Interviewer: The target is an S24 family peptidase from Desulfovibrionaceae: RKGNPRDMVLMRVSGDSMEPEIMDNDIVLIDQGKRDVTPGRLYAIGFDEAIYLKRIDILPGKVILKSTNAAYPPVELDTRGDCEDAFRVIGRVLGCGREYK

The starting nanobody, numbered sequentially, is: QVQLVETGGGLVQPGGSLKLSCAASGSISSLNEVGWYRQAPGKQRELVATMLSSGSTNSEDSVKGRFTISRDNAKNTVYLQMNSLKPEDTAVYYCNALSLSGLERNYWGQGTQVTVSS

In silico complex, binder last:
């Protein structure tokens, strides 16, 4: 249920792709020990040099990266053939918090 | 910014050993994760072995007991010791480093070829 606390990390969110679920400047808890993809759950992922928060669907021959914010269309990645994209799963997002100023 | 350069790849017979090195241009002691991935022709890049800042390691089932990730923070270098090599280990091996604080970045090296063939 809960992961190993030693594998957990806090990351500050930049951007609005998961609004209204996760807001800019929120803090997310990421379990780097949980990298097996469960469809519909929220993950931190690396795509090239950038880090994103996405929900992941797995389909035959492809992976779909989805944002909560409808202004960001789903991204499809082809998992067949010579794929050069530097995609990786960083960990599962377990929770989200906000600092009050 | 961190640049990663892999060395140590090559051609080896089945059952042989190689040690890969990944030299980083900056400190690796502050990184959240370092690791090795590999990509065979026509396949997705896949995790081989990773090490979190906590010291926790993770590796693909097919390499457990054969491959060992380590690091030397004084030399800013990550290693992958590969023993009992098999033809299915043939791939380009990539060094990876992850920062989740400050400048959040997912760094990749250019890769080094490992070929296991008799």
């Amino acid at each position: 249920r809960k992961g190993n606390p030693r594998d957990m990390v806090l990351m500050r969110v930049s951007g609005d792709s998961m609004e209204p679920e996760i807001m800019d400047n929120d803090i997310v808890l990421i379990d780097q020990g949980k990298r097996d993809v469960t469809p519909g759950r929220l993950y931190a992922i690396g795509f090239d040099e950038a880090i994103y928060l996405k929900r992941i669907d797995i389909l035959p021959g492809k992976v779909i990266l989805k944002s909560t914010n409808a202004a960001y269309p789903p991204v499809e990645l082809d998992t067949r053939g010579d794929c050069e994209d530097a995609f990786r799963v960083i960990g599962r997002v377990l929770g989200c918090g906000r600092e009050y100023k | 910014q961190v640049q990663l350069v892999e060395t140590g790849g090559g051609l080896v017979q089945p059952g042989g050993s190689l040690k890969l090195s990944c030299a980083a241009s900056g400190s690796i002691s502050s990184l959240n994760e370092v690791g090795w991935y590999r990509q065979a022709p026509g396949k997705q890049r896949e995790l081989v072995a990773t090490m979190l800042s906590s010291g926790s390691t993770n590796s693909e089932d097919s390499v457990k007991g054969r491959f060992t990730i380590s690091r030397d923070n004084a030399k800013n270098t990550v290693y992958l010791q590969m023993n009992s090599l098999k033809p299915e280990d043939t791939a380009v091996y990539y060094c990876n480093a992850l920062s989740l604080s400050g400048l959040e970045r997912n760094y990749w090296g250019q890769g080094t070829q490992v070929t296991v063939s008799s």

Designer: Nothing here is measured; all structures and outcomes are computed predictions.

Interviewer: What comes of changing the binder's glutamate 33 to leucine in CDR1 and serine 54 to asparagine in CDR2?

Designer: The variant ranks far lower than the start, our reference, and has no reliable bound pose. Glu33 hydrogen bonds to target Gln32 and forms salt bridges with Arg35 and Arg88, while Ser54 meets target Arg6 and Asp7. Losing the charge is a plausible cause, though neither mutation is isolated.

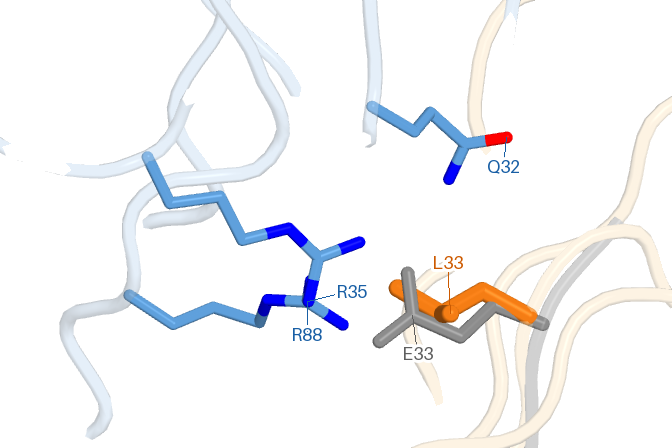
Glutamate 33 to leucine near target Gln32, Arg35 and Arg88, with the old side chain gray, the new orange and the target blue. Dashes in these pictures mark polar contacts in a single prediction; the text goes by what most predictions agree on, which may be fewer bonds.

Interviewer: And leucine 100 to tyrosine, in CDR3?

Designer: It ranks far lower. Leu100 rests against target Val9 and Ile90. The variant has no trustworthy placement, so I can only infer that tyrosine fits that hydrophobic patch poorly.

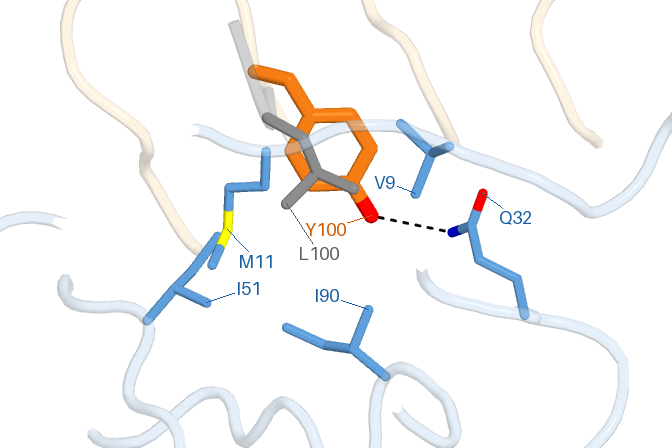
Leucine 100 to tyrosine near target Val9, Met11 and Ile90.

Interviewer: What about threonine 50 to serine with serine 56 to alanine, in CDR2?

Designer: The ranking is about level, so the reference stays. Either residue at 50 only grazes target Arg35. Alanine gives up Ser56's hydrogen bond to target Asp7, which suggests that bond is dispensable.

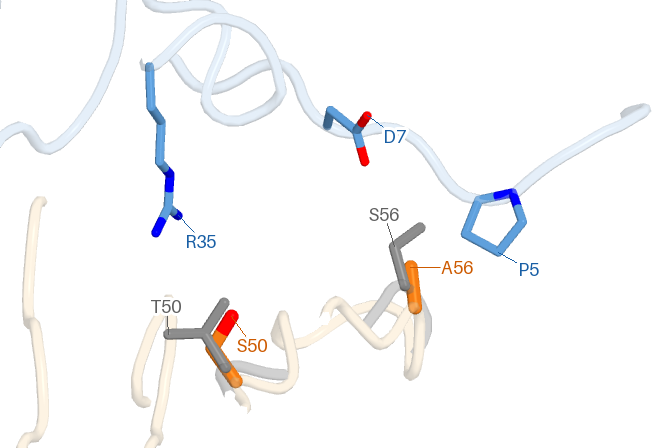
Serine 56 to alanine and threonine 50 to serine near target Pro5, Asp7 and Arg35.

Interviewer: Glutamate 33 to aspartate, with asparagine 106 to phenylalanine in CDR3?

Designer: That pair ranks much lower, with no dependable pose. Aspartate keeps the charge but may fall short of the target arginines. Phenylalanine cannot reproduce Asn106's side-chain hydrogen bond to the backbone of target Asp48. Either could be responsible.

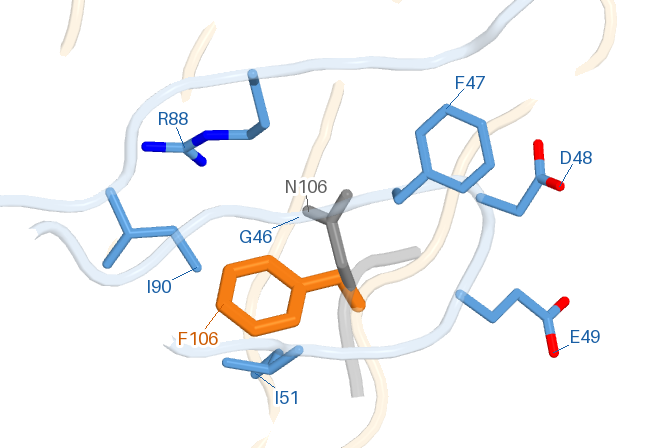
Asparagine 106 to phenylalanine near target Asp48, Glu49 and Arg88.

Interviewer: Asparagine 32 to glutamine in CDR1, with glutamate 104 to glutamine in CDR3?

Designer: This ranks higher and becomes the reference. The binder's longer Gln32 settles against target Val9, which asparagine only brushes. Gln104 keeps the contact with target Met11 and adds a hydrogen bond to the backbone of Arg12, plausibly because an amide can donate where a carboxylate cannot. The credit can't be divided.

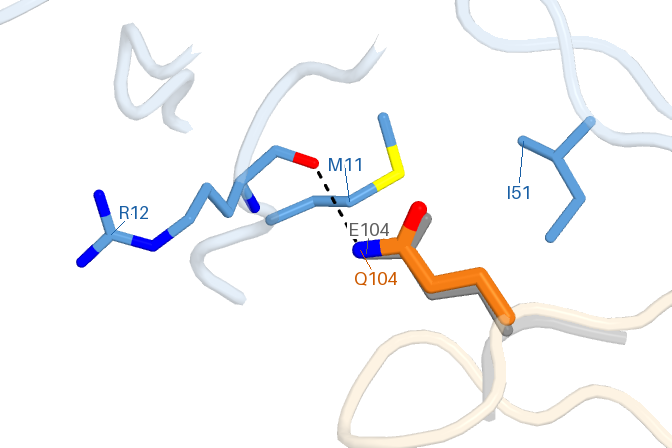
Glutamate 104 to glutamine near target Met11, Arg12 and Ile51.

Interviewer: How does glutamine 104 to leucine fare?

Designer: It ranks far lower, and its placement is uncertain. Leucine might still lie against target Met11, but its side chain cannot bond to the Arg12 backbone.

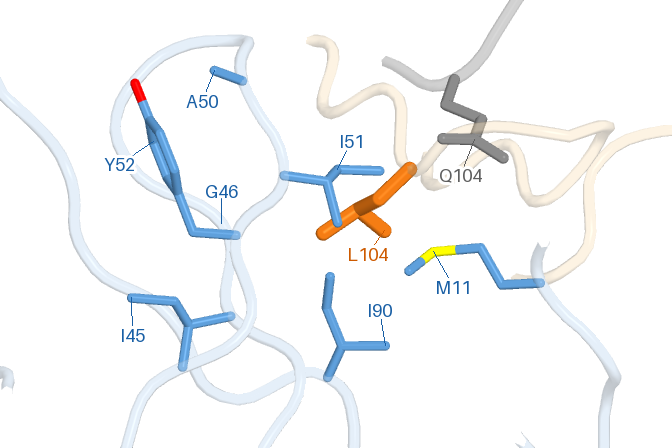
Glutamine 104 to leucine near target Met11 and Ile51.

Interviewer: And glutamine 104 to tyrosine?

Designer: Far lower too, without a convincing pose. The original glutamate docks without the bond to target Arg12, so losing it isn't the whole explanation. The position seems to prefer a flexible, polar side chain.

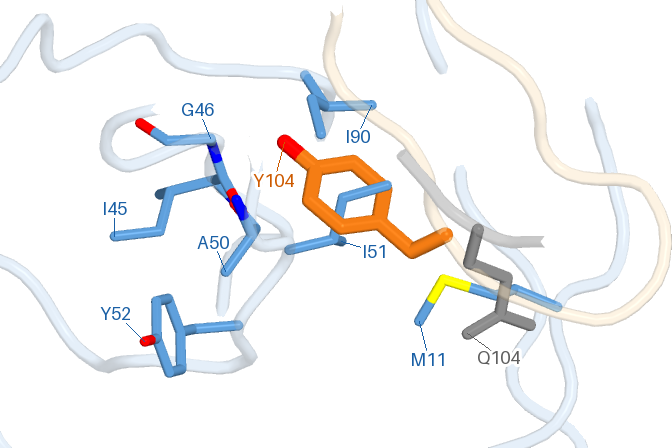
Glutamine 104 to tyrosine near target Met11 and Ile51.

Interviewer: Serine 54 to isoleucine, with leucine 98 to phenylalanine in CDR3?

Designer: Together they rank much lower, and no clear complex emerges. In the reference, Ser54 lies against target Arg6 and bonds to it through its own backbone, while Leu98 nestles against target Ile51 and Ile90. Added bulk could crowd either site.

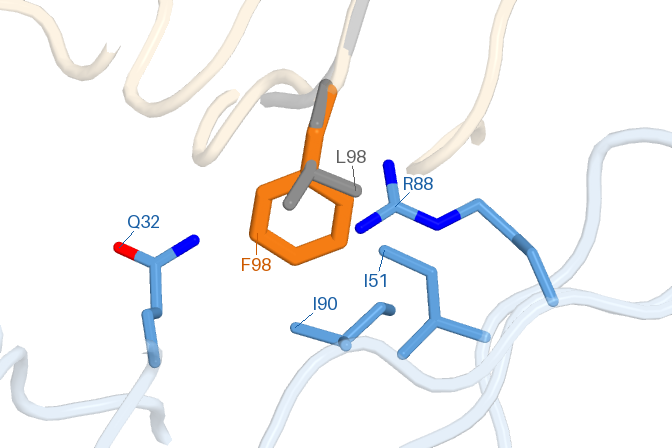
Leucine 98 to phenylalanine near target Ile51, Arg88 and Ile90.

Interviewer: What does asparagine 106 to aspartate do?

Designer: It ranks higher and is carried forward. Asp106 loses the hydrogen bond to target Asp48's backbone but keeps the backbone pairing with Glu49, touches Gly46 and gains a salt bridge with Arg88. A negative charge of similar size probably suits that arginine. Elsewhere, binder Trp108 gains a backbone hydrogen bond to target Glu49, and Leu100 loses contact with target Ile90.

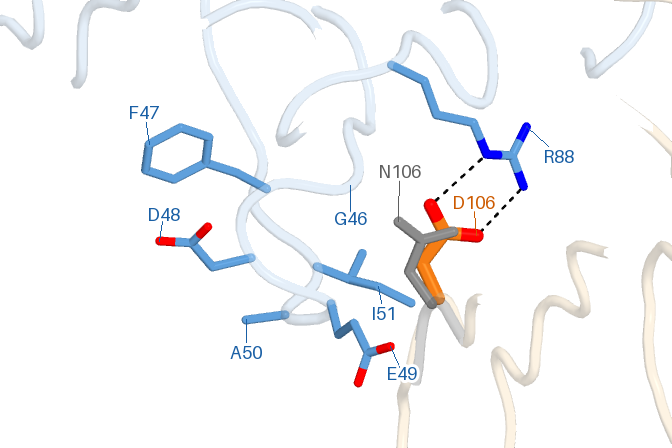
Asparagine 106 to aspartate near target Gly46, Asp48, Glu49 and Arg88.

Interviewer: The binder's glutamine 32 to leucine, with serine 99 to phenylalanine in CDR3?

Designer: This variant ranks far lower and cannot be placed reliably. Gln32 leans on target Val9, and Ser99 only skims target Ile51. Lost polarity or a bulky ring might disturb the loops, but these contacts don't settle it.

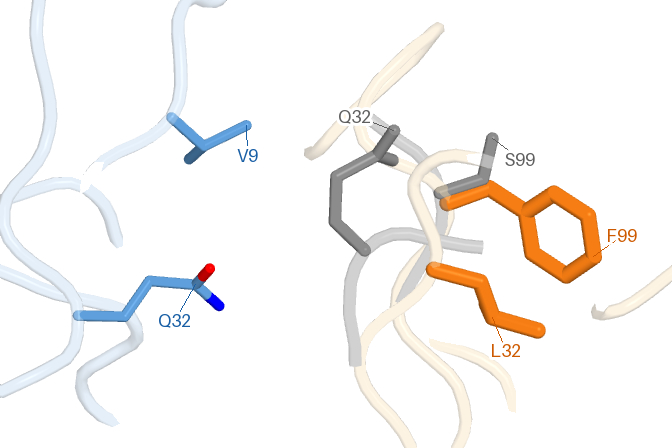
Glutamine 32 to leucine and serine 99 to phenylalanine near target Val9 and Gln32.

Interviewer: Glutamate 33 to tyrosine, with leucine 100 to methionine?

Designer: The ranking is much lower, with the pose unresolved. Tyrosine cannot form salt bridges with target Arg35 and Arg88, and methionine may alter Leu100's fit against target Val9 and Met11. Methionine's own effect is unknown.

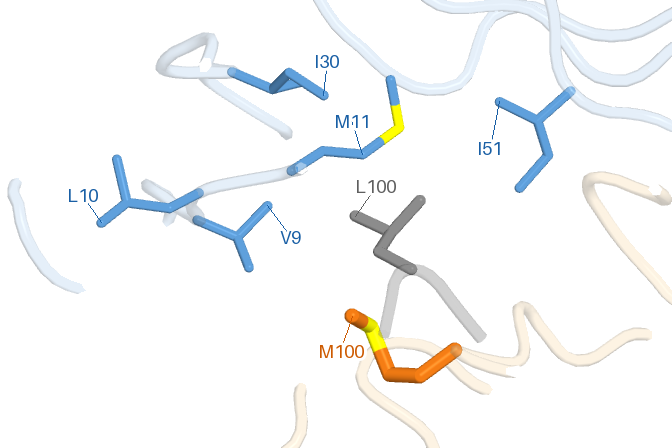
Leucine 100 to methionine near target Val9 and Met11.

Interviewer: Serine 99 to glycine, with leucine 100 to proline?

Designer: These rank far lower, with no credible docking. Glycine loosens a backbone and proline constrains it, so they may reshape the loop while removing the leucine that covers target Val9 and Met11.

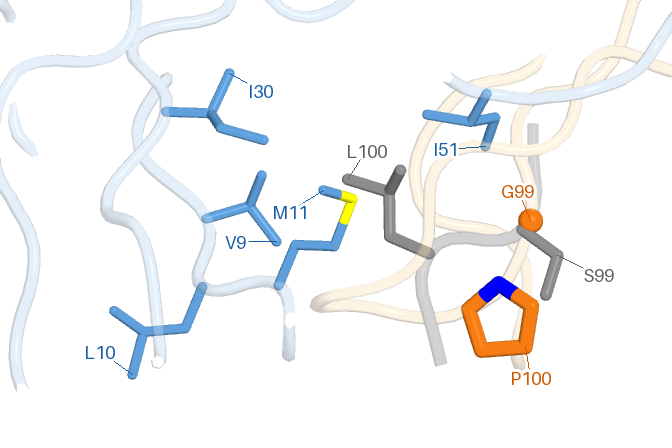
Leucine 100 to proline and serine 99 to glycine near target Val9, Met11 and Ile51.

Interviewer: Glycine 55 to tryptophan in CDR2, with serine 99 to phenylalanine?

Designer: Much lower, and the binding mode is unclear. The original residues make only glancing contact, Gly55 with target Arg6 and Ser99 with target Ile51. Light contact need not mean room for a ring, though neither mutation appears alone.

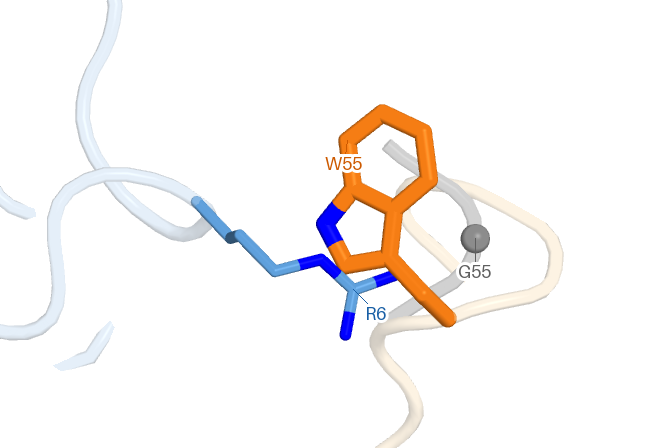
Glycine 55 to tryptophan near target Arg6.

Interviewer: Leucine 103 to proline, in CDR3?

Designer: It ranks about the same and isn't kept. Neither residue touches the target consistently, which may explain the tolerance.

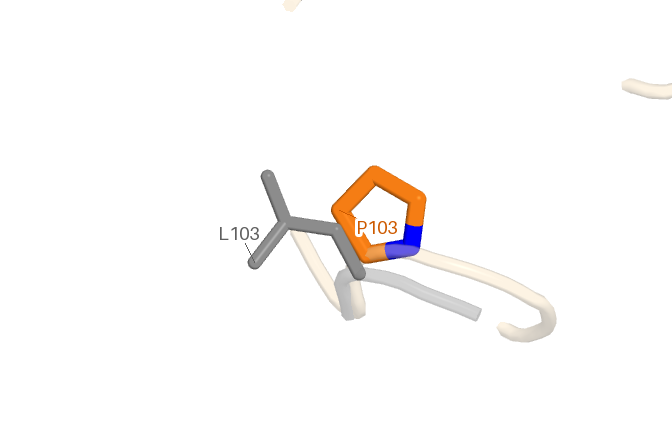
Leucine 103 to proline, with no target residue close enough to draw.

Interviewer: Serine 56 to proline, with tyrosine 107 to glycine in CDR3?

Designer: That ranks far lower and lacks a settled pose. Ser56's bond to target Asp7 looks dispensable from the alanine variant, and Tyr107 hardly reaches target Glu49. I suspect altered loop structure more than lost contacts.

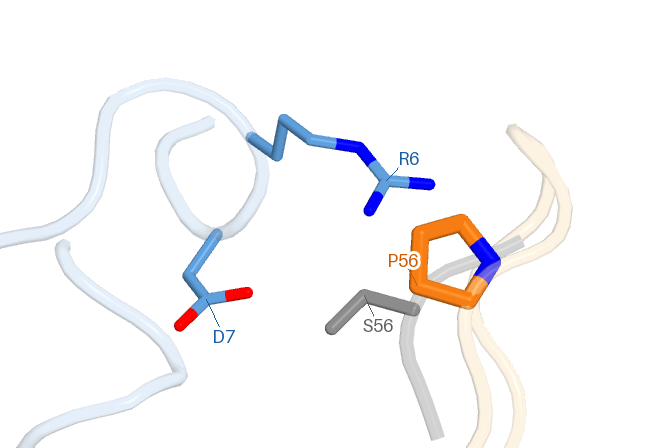
Serine 56 to proline near target Arg6 and Asp7.

Interviewer: Serine 53 to arginine in CDR2, with leucine 103 to proline?

Designer: The pair ranks higher, and both are kept. Neither position has a lasting target contact before or after. Elsewhere, binder Gln32 gains a hydrogen bond to target Gln32, and binder Asn96 now presses against target Arg88. Since proline alone changes little, Arg53 or the combination seems responsible, but the contacts don't explain how.

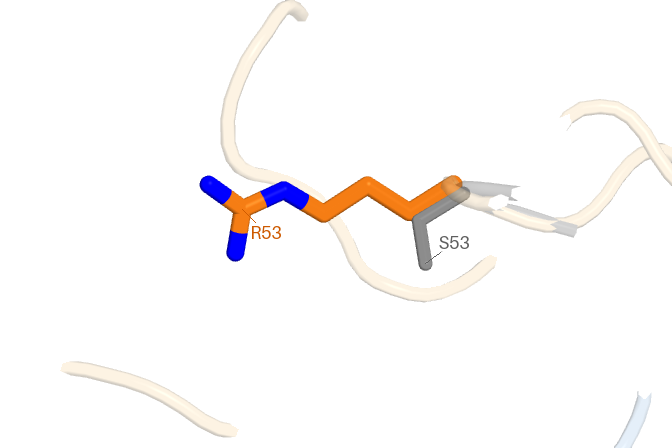
Serine 53 to arginine, with no target residue close enough to draw.

Interviewer: Which design ranks highest overall?

Designer: That one, carrying Gln32, Arg53, Pro103, Gln104 and Asp106. It ranks far higher than the start, with a confidently predicted interface: QVQLVETGGGLVQPGGSLKLSCAASGSISSLQEVGWYRQAPGKQRELVATMLRSGSTNSEDSVKGRFTISRDNAKNTVYLQMNSLKPEDTAVYYCNALSLSGPQRDYWGQGTQVTVSS

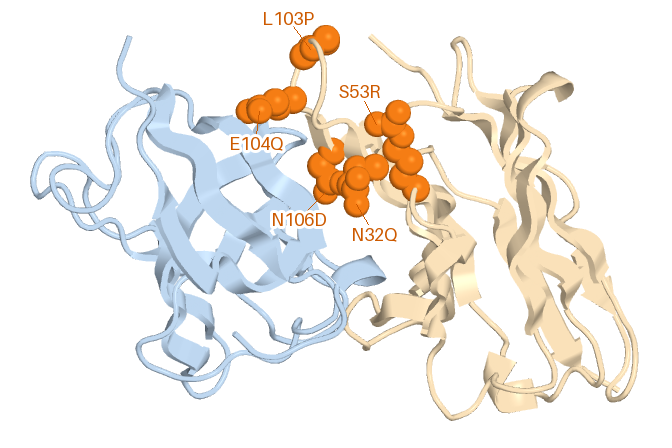
The final complex, with the target pale blue, the binder pale orange and side chains that differ from the start as orange spheres.

Interviewer: What does this target want from a binder?

Designer: The predictions favor acidic side chains facing its arginines: Glu33 pairs with target Arg35 and Arg88, and Asp106 with Arg88. The binder's Tyr37, Asn96 and Trp108 also surround Arg88. They favor leucines on its hydrophobic surface, Leu98 against target Ile51 and Ile90, and Leu100 against target Val9 and Met11. Glutamines at binder positions 32 and 104 supply hydrogen bonds, while Leu52, Ser54 and Ser56 cover the region around target Arg6 and Asp7.

They disfavor tyrosine at 100 and leucine or tyrosine at 104. With less certainty, because those mutations come in pairs, they also argue against replacing Glu33, adding bulk at 54, 55, 98, 99 or 106, and introducing proline or glycine into the contacting parts of the loops.